Side-chain replacements in a nanobody directed at CzrA

The target is the HTH-type transcriptional repressor CzrA from Peptoniphilaceae.

Target sequence: MITIKDEEILFDLADLFKVFGDSTRLRIMNVLFSGPTSVGEIAEILDMSQSAISHQLKSLKGNNLVSSKRSGRSMYYELADDHVKTIFMTGLEHIKE

Starting nanobody, numbered sequentially along the chain: QVQLVESGGGMVQPGGSLRLSCAASGFTFSSYDMSWVRRAPGKGPEWVSDISWNGGKTYYADSVKGRFTISRDNAKNTLYLQMNSLKPEDTALYYCVKVYVSLGELSESWGQGTQVTVSS

Structure prediction before any mutation:
Amino acid sequence: MITIKDEEILFDLADLFKVFGDSTRLRIMNVLFSGPTSVGEIAEILDMSQSAISHQLKSLKGNNLVSSKRSGRSMYYELADDHVKTIFMTGLEHIKE
Amino acid sequence: QVQLVESGGGMVQPGGSLRLSCAASGFTFSSYDMSWVRRAPGKGPEWVSDISWNGGKTYYADSVKGRFTISRDNAKNTLYLQMNSLKPEDTALYYCVKVYVSLGELSESWGQGTQVTVSS
């Protein structure tokens, strides 16, 4: 059993969950489960403007939940790592219980 | 030469209302999507709302849905944010942002912001 004794880590953890606590950001992350996806594709899938999606991706990237790379003429986004996927899926499983 | 000048901020009590305005110049306002972004004390920027270039589509963060309304008047080169049922957590510096996405890259131009303070 690991007990978290450092309050700074708990505050950082709370901040992480606040980033997850928005339905638009969750919908974007759900799209990215299928693999690297461009801003235009995410916007089309979610029926939102590219500017709205780009703002959310900037926030997600600034919090290390997604990463980006350019491929050809387009910027593609993906979930940052397997930890992000695990957090998302564990939350969904908890809700379904 | 993009210039975005926000106004309409102030101090209000919880439950009150404010209407923010943003006067735009130096670019063809009606060709660009626009956003409101806010920054609370000690926090990073938080996206609030977005409106398409023609005003046909609007989007809101969960924290403001049902309370805030974004609008634009392309004839007056002005962006608006009607804020109702204000809460202490809405206290922030509110920025008008011109946005453009090209090849998946976001380009932003920001105003200087207008302060909204919600406190009793």
């Amino acid at each position: 059993m690991i007990t978290i004794k450092d309050e700074e880590i708990l505050f950082d953890l709370a901040d992480l969950f606040k980033v997850f606590g928005d339905s638009t950001r969750l919908r974007i992350m759900n799209v990215l489960f299928s693999g690297p996806t461009s801003v235009g594709e995410i916007a089309e899938i979610l029926d939102m403007s590219q500017s709205a999606i780009s703002h959310q991706l900037k926030s997600l990237k600034g919090n290390n939940l997604v990463s980006s790379k350019r491929s050809g003429r387009s910027m593609y986004y993906e979930l940052a790592d397997d930890h992000v996927k695990t957090i998302f899926m564990t939350g969904l499983e908890h809700i379904k219980e | 030469q993009v210039q975005l000048v926000e106004s309409g901020g102030g101090m209000v009590q919880p439950g009150g209302s404010l209407r923010l305005s943003c006067a735009a110049s130096g670019f063809t306002f009606s060709s660009y999507d626009m956003s409101w972004v806010r920054r609370a004390p000690g926090k990073g920027p938080e996206w609030v709302s977005d409106i398409s270039w023609n005003g046909g589509k609007t989007y809101y963060a969960d924290s403001v849905k049902g309370r805030f309304t974004i609008s634009r008047d392309n004839a007056k080169n002005t962006l608006y944010l009607q804020m109702n049922s204000l809460k202490p957590e809405d206290t922030a510096l509110y920025y008008c942002v011109k946005v453009y996405v090209s090849l998946g890259e976001l380009s932003e131009s920001w105003g200087q912001g207008t302060q909204v303070t919600v406190s009793s």

Every structure and binding outcome described here is a computed prediction, and none has been measured.

The first candidate carries S35Y in CDR1, and its predicted affinity falls far below that of the starting design. Ser35 of the binder hydrogen-bonds to His55 of the target, whereas the tyrosine variant cannot be placed reliably on CzrA. The large ring probably does not fit a space suited to a small hydroxyl side chain.

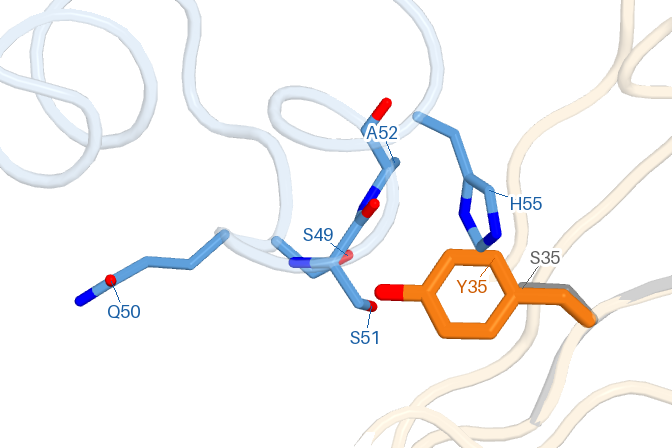
S35Y overlaid on the earlier pose near target Ser51, Ala52 and His55, with the old side chain gray, the new one orange and target residues blue. Here and below, any dashes link polar atoms that lie close in one sampled model; only those that persist from model to model count as bonds in the text.

E105Q, in CDR3, leaves predicted affinity about where it was and is not kept. Glu105 forms a salt bridge with target Arg70 and lies against both that residue and Met75, while the neutral glutamine only grazes Arg70. Since losing these contacts costs so little, this ion pair seems to contribute little on balance.

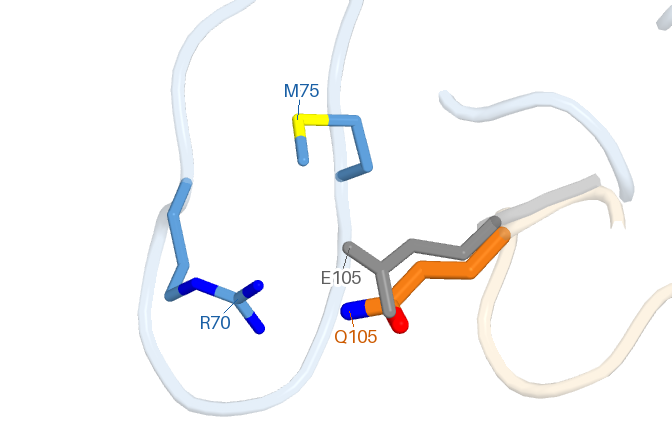
E105Q beside target Arg70 and Met75.

Combining D50S in CDR2 with E105R is predicted to weaken binding greatly. In the starting design, Asp50 hydrogen-bonds to target Ser51 and touches Ala52, and binder Glu105 pairs with target Arg70. The double variant has no dependable binding geometry. An arginine facing Arg70 could be repelled, which would be more costly than simply removing a charge, but the two replacements cannot be judged separately.

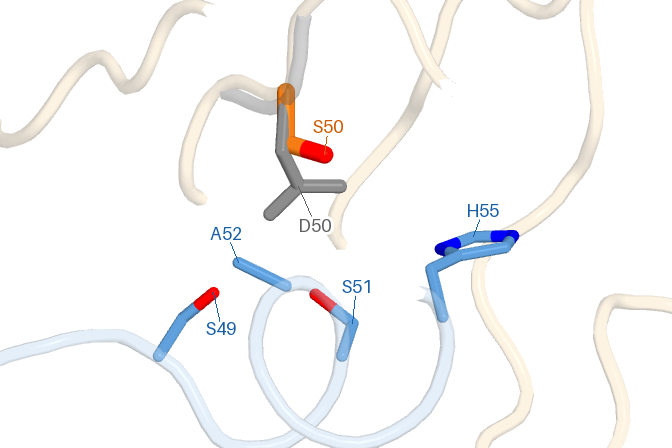
D50S overlaid on the earlier pose near target Ser49, Ser51, Ala52 and His55.

With E108G in CDR3, the nanobody is far less likely to bind, by the model. Glu108 makes a salt bridge with target Lys58 and a hydrogen bond to His55, and no convincing complex is predicted without it. Glycine removes the charge and makes the backbone more flexible, and either effect could unsettle the loop.

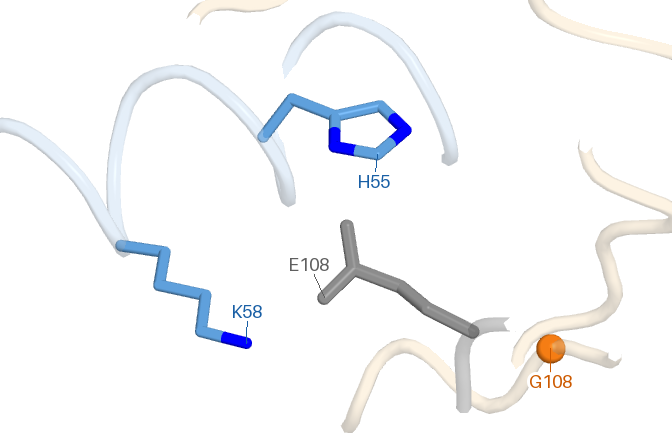
E108G beside target His55 and Lys58.

D50I performs about as well in silico as the starting design, which remains the best design so far. Isoleucine gives up the hydrogen bond to target Ser51 but rests against Ser51 and Ala52, while binder Leu106 and Glu108 gain contact with target Lys58. The added packing may offset the lost polar interaction.

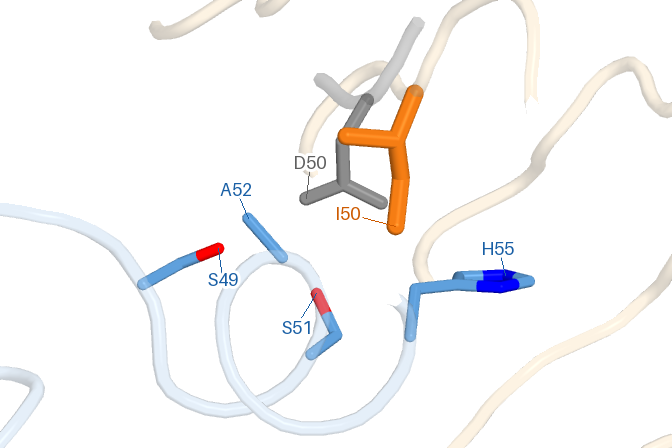
D50I among target Ser49, Ser51, Ala52 and His55.

At the same position, D50N is predicted to strengthen binding, and this candidate becomes the best design so far. Asparagine keeps both the hydrogen bond to target Ser51 and the contact with Ala52. Elsewhere, binder Glu108 settles against target Lys58, and the salt bridge from binder Lys57 to target Asp47 is lost. A plausible reading is that the amide satisfies this uncharged patch without the cost of stripping water from a carboxylate.

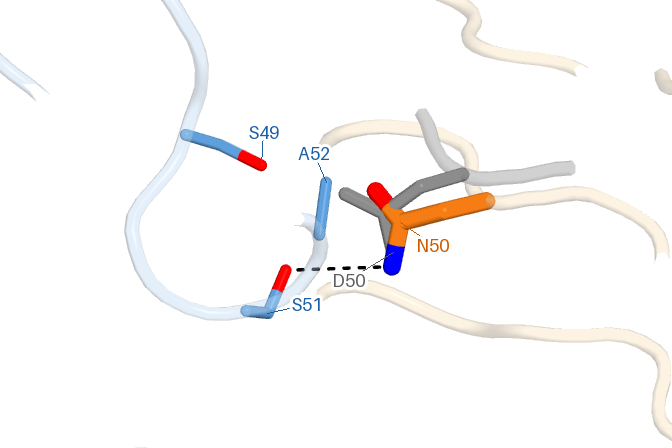
D50N beside target Ser49, Ser51 and Ala52.

On this new background, N50L and Y59L together are predicted to destabilize the complex severely. Leucine cannot reproduce the hydrogen bond from Asn50 to target Ser51. It also lacks the broad ring of binder Tyr59, which covers target Met48, Ser49 and Ala52 and hydrogen-bonds to the Ser49 backbone. The variant's placement is uncertain, and the loss cannot be assigned to either CDR2 replacement alone.

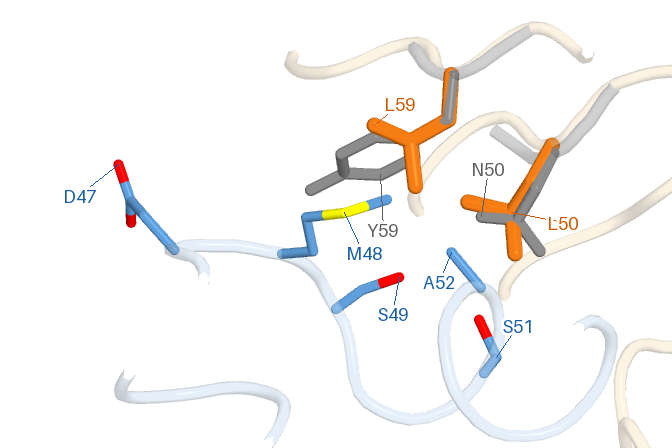
N50L and Y59L overlaid on the earlier pose near target Met48, Ser49, Ser51 and Ala52.

S35G underperforms the best design so far by a wide margin in silico. The hydroxyl that bonds to target His55 is gone, and the model no longer settles on a binding mode. Because both glycine and tyrosine fare badly, crowding cannot be the whole explanation, and the position appears to need a side chain that is both small and polar.

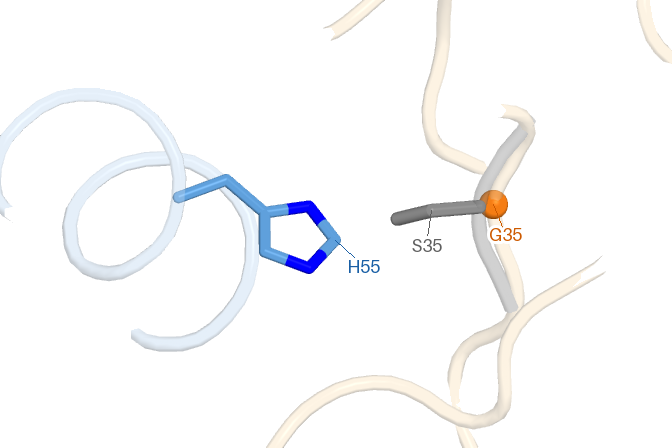
S35G overlaid on the earlier pose beside target His55.

Predicted affinity falls steeply with V97L, at the base of CDR3. Val97 has no persistent contact with the target, and the leucine variant yields no trustworthy arrangement, so the contacts do not explain the result. In this background, the longer side chain may disturb neighboring binder residues.

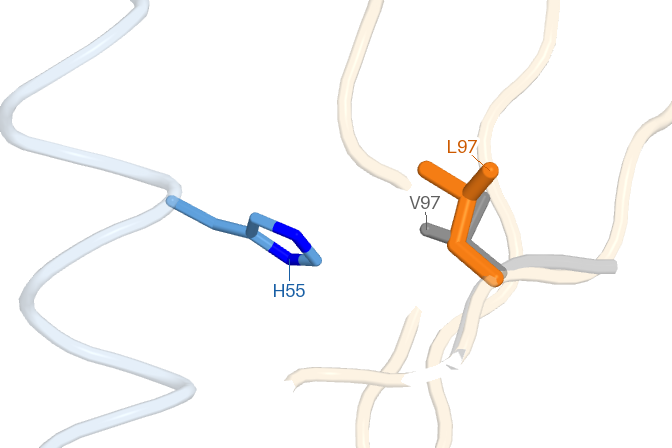
V97L overlaid on the earlier pose near target His55.

Further along CDR3, V101L is predicted to weaken binding. Val101 sits against target Gln50 and Ser51, and leucine keeps both contacts while also reaching Val39. The wider reach does not account for the decline, although the compact, beta-branched valine may hold the loop in a more suitable shape.

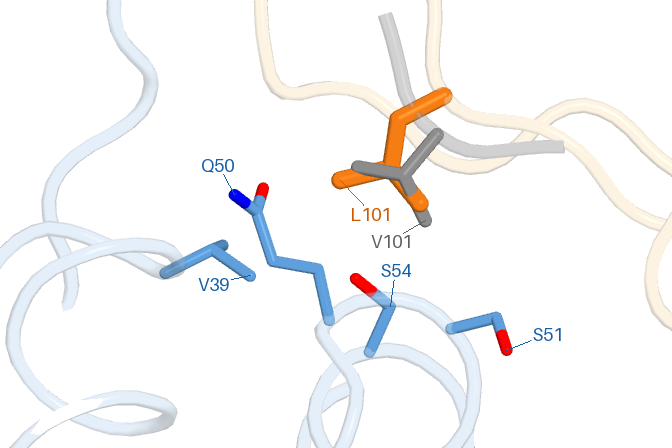
V101L among target Val39, Gln50, Ser51 and Ser54.

A candidate with N50D and V99P is much less likely to bind, by the model. Binder Val99 normally lies against target Ser51 and His55, and Asn50 bonds to Ser51, but the variant has no well-defined interface. N50D only restores the aspartate with which the starting design forms a predicted complex. The proline in CDR3 is therefore the likelier source of most of the damage.

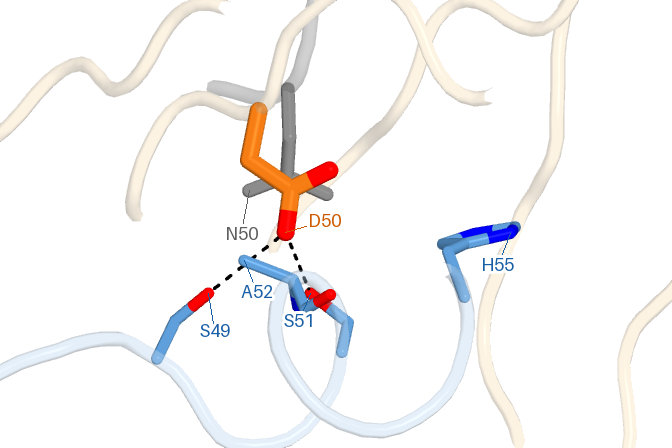
N50D near target Ser49, Ser51, Ala52 and His55.

With L103E in CDR3, predicted affinity rises, and the replacement is carried forward alongside D50N. Leu103 touches target Arg73 and hydrogen-bonds through its backbone to Arg70. Glutamate preserves these interactions and adds salt bridges to both arginines, suggesting that this basic patch suits an acid better than a hydrocarbon. The backbone hydrogen bond to target Met75 disappears, as does the bond from binder Glu108 to target His55. Meanwhile, binder Ser35 fits more closely against His55, and binder Lys57 regains its salt bridge with target Asp47.

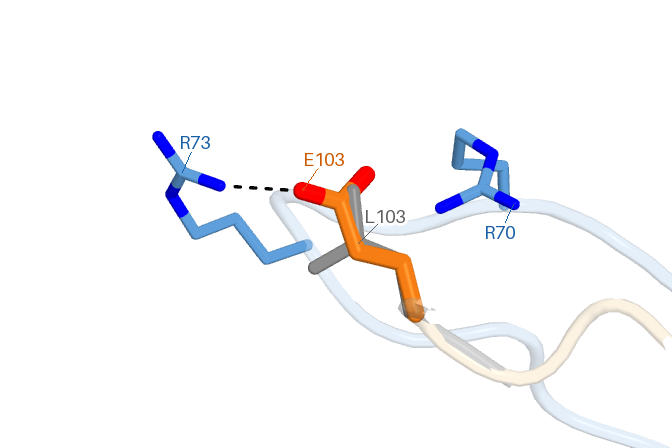
L103E beside target Arg70 and Arg73.

N54D, in CDR2, makes no appreciable difference to predicted binding and is not retained. Neither asparagine nor aspartate keeps a steady contact with CzrA. The added negative charge presumably lies too far from any partner to matter.

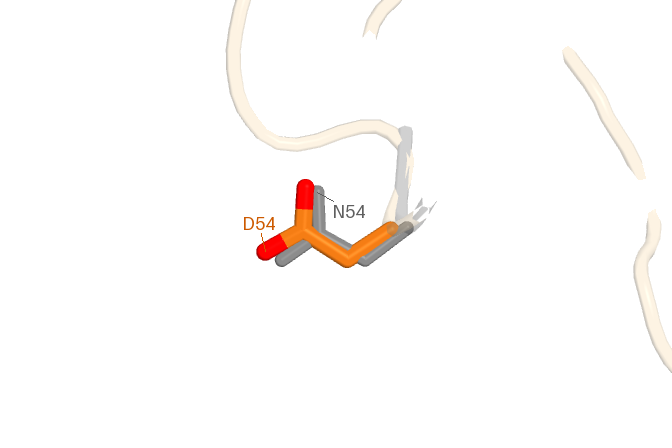
N54D, with no target residue close enough to be drawn.

Y59M is predicted to destabilize the complex. Methionine still touches target Met48 and Ala52, but it loses both the packing against Ser49 and the hydrogen bond to that residue's backbone. Around target His55, binder Glu108 recovers its hydrogen bond while binder Ser35 loses its close fit. A flexible chain seems to cover the surface around Ser49 less well than a flat ring.

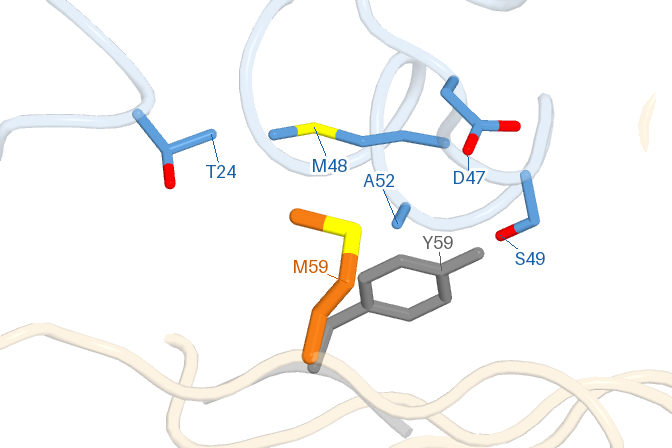
Y59M near target Asp47, Met48, Ser49 and Ala52.

When S35H is paired with E105M, predicted affinity falls sharply. The candidate gives up the serine that bonds to and fits against target His55, along with the glutamate that pairs with target Arg70 and touches Met75. No reliable complex emerges. The earlier sensitivity of position 35 and the tolerance of E105Q point toward the bulky histidine, though this pair does not isolate it.

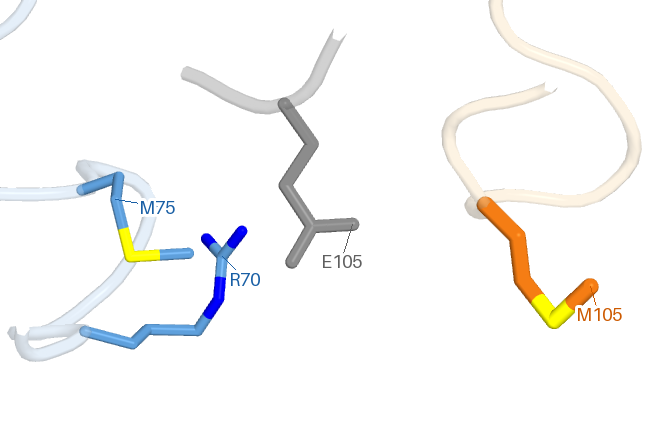
E105M overlaid on the earlier pose beside target Arg70 and Met75.

Y59F roughly matches the best design so far in silico, so that design stands. Phenylalanine loses the hydrogen bond to the backbone of target Ser49 but still covers Met48, Ser49 and Ala52. Set beside Y59M, this suggests that the aromatic ring matters more than its hydroxyl.

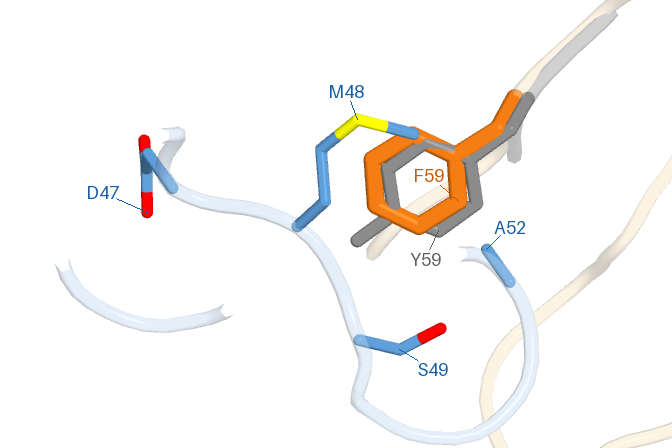
Y59F beside target Asp47, Met48, Ser49 and Ala52.

Y59F and V97L together are predicted to stabilize the complex, and both are kept. Phe59 again covers target Met48, Ser49 and Ala52 without the hydrogen bond, while Leu97 brushes target His55, which valine does not steadily reach. Other CDR3 contacts shift: the backbone of binder Gly104 gains a hydrogen bond to target Tyr77, binder Leu106 reaches target Ser51, and binder Val99 loses contact with His55. In the framework, Asp62 no longer packs against target Ser23.

The single replacements would not suggest this result, since Y59F alone is neutral and V97L is strongly unfavorable in a design that still has Tyr59 and Leu103. Leu97 thus appears to help only in a suitable context, perhaps by repositioning CDR3. Whether it needs Phe59, Glu103 or both remains unresolved.

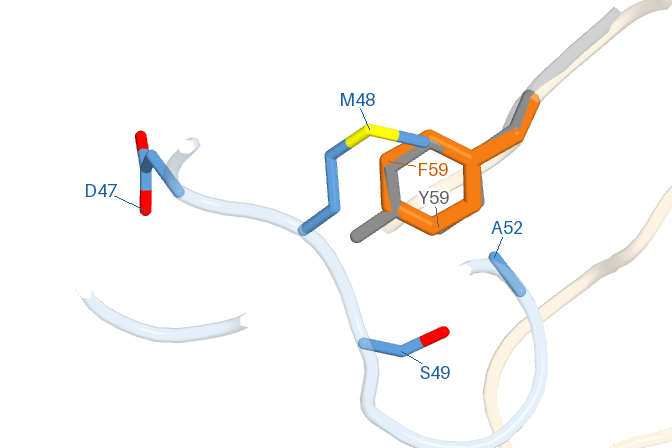
Y59F in the candidate that also carries V97L, near target Asp47, Met48, Ser49 and Ala52.

Added to that design, V99P is predicted to weaken binding drastically and is not kept. Val99 rests against target Ser51, and with proline the model finds no credible way to seat the nanobody. Proline restricts the backbone and removes its amide hydrogen, so it probably distorts CDR3, in agreement with the earlier candidate that paired it with N50D.

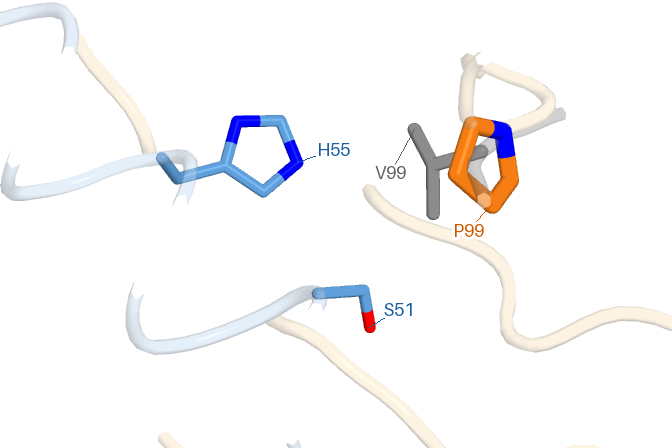
V99P overlaid on the earlier pose near target Ser51 and His55.

The best design overall carries D50N, Y59F, V97L and L103E. It far outperforms the starting design in silico, although its interface is predicted with only moderate confidence.

Final sequence: QVQLVESGGGMVQPGGSLRLSCAASGFTFSSYDMSWVRRAPGKGPEWVSNISWNGGKTFYADSVKGRFTISRDNAKNTLYLQMNSLKPEDTALYYCLKVYVSEGELSESWGQGTQVTVSS

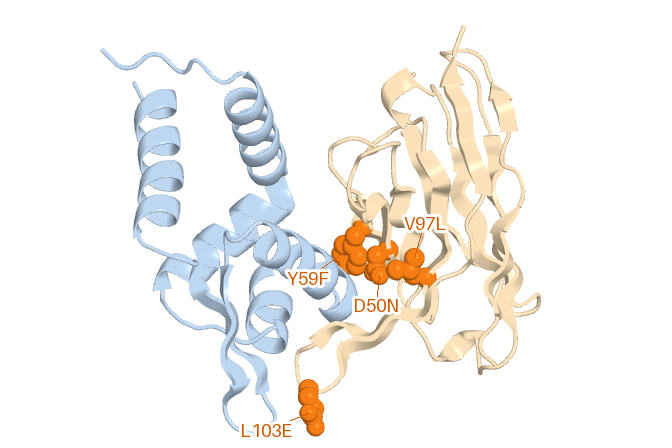
The whole final complex, with the target pale blue, the binder pale orange and the side chains that differ from the start shown as orange spheres.

The predictions favor a binder that meets the CzrA segment from Met48 to Gln56 with closely fitted, mostly uncharged side chains. On the binder, these are a small hydroxyl at position 35 for target His55, a neutral amide at 50 for target Ser49 and Ser51, and an aromatic ring at 59 over target Met48, Ser49 and Ala52. Valine is preferred at 99 and 101, while leucine at 97 is favored only in the design that also has Phe59 and Glu103. Binder Asp33, Trp47 and Leu106 also contact this segment, and binder Lys57 and Asp62 engage target loops, but their preferences are untested.

Toward the target's basic residues, the predictions favor glutamate at binder position 103 for Arg70 and Arg73, and at 108 for Lys58, whereas the charge at 105 appears dispensable. They disfavor a bulky residue or glycine at 35, methionine at 59, proline at 99, leucine at 101 and glycine at 108.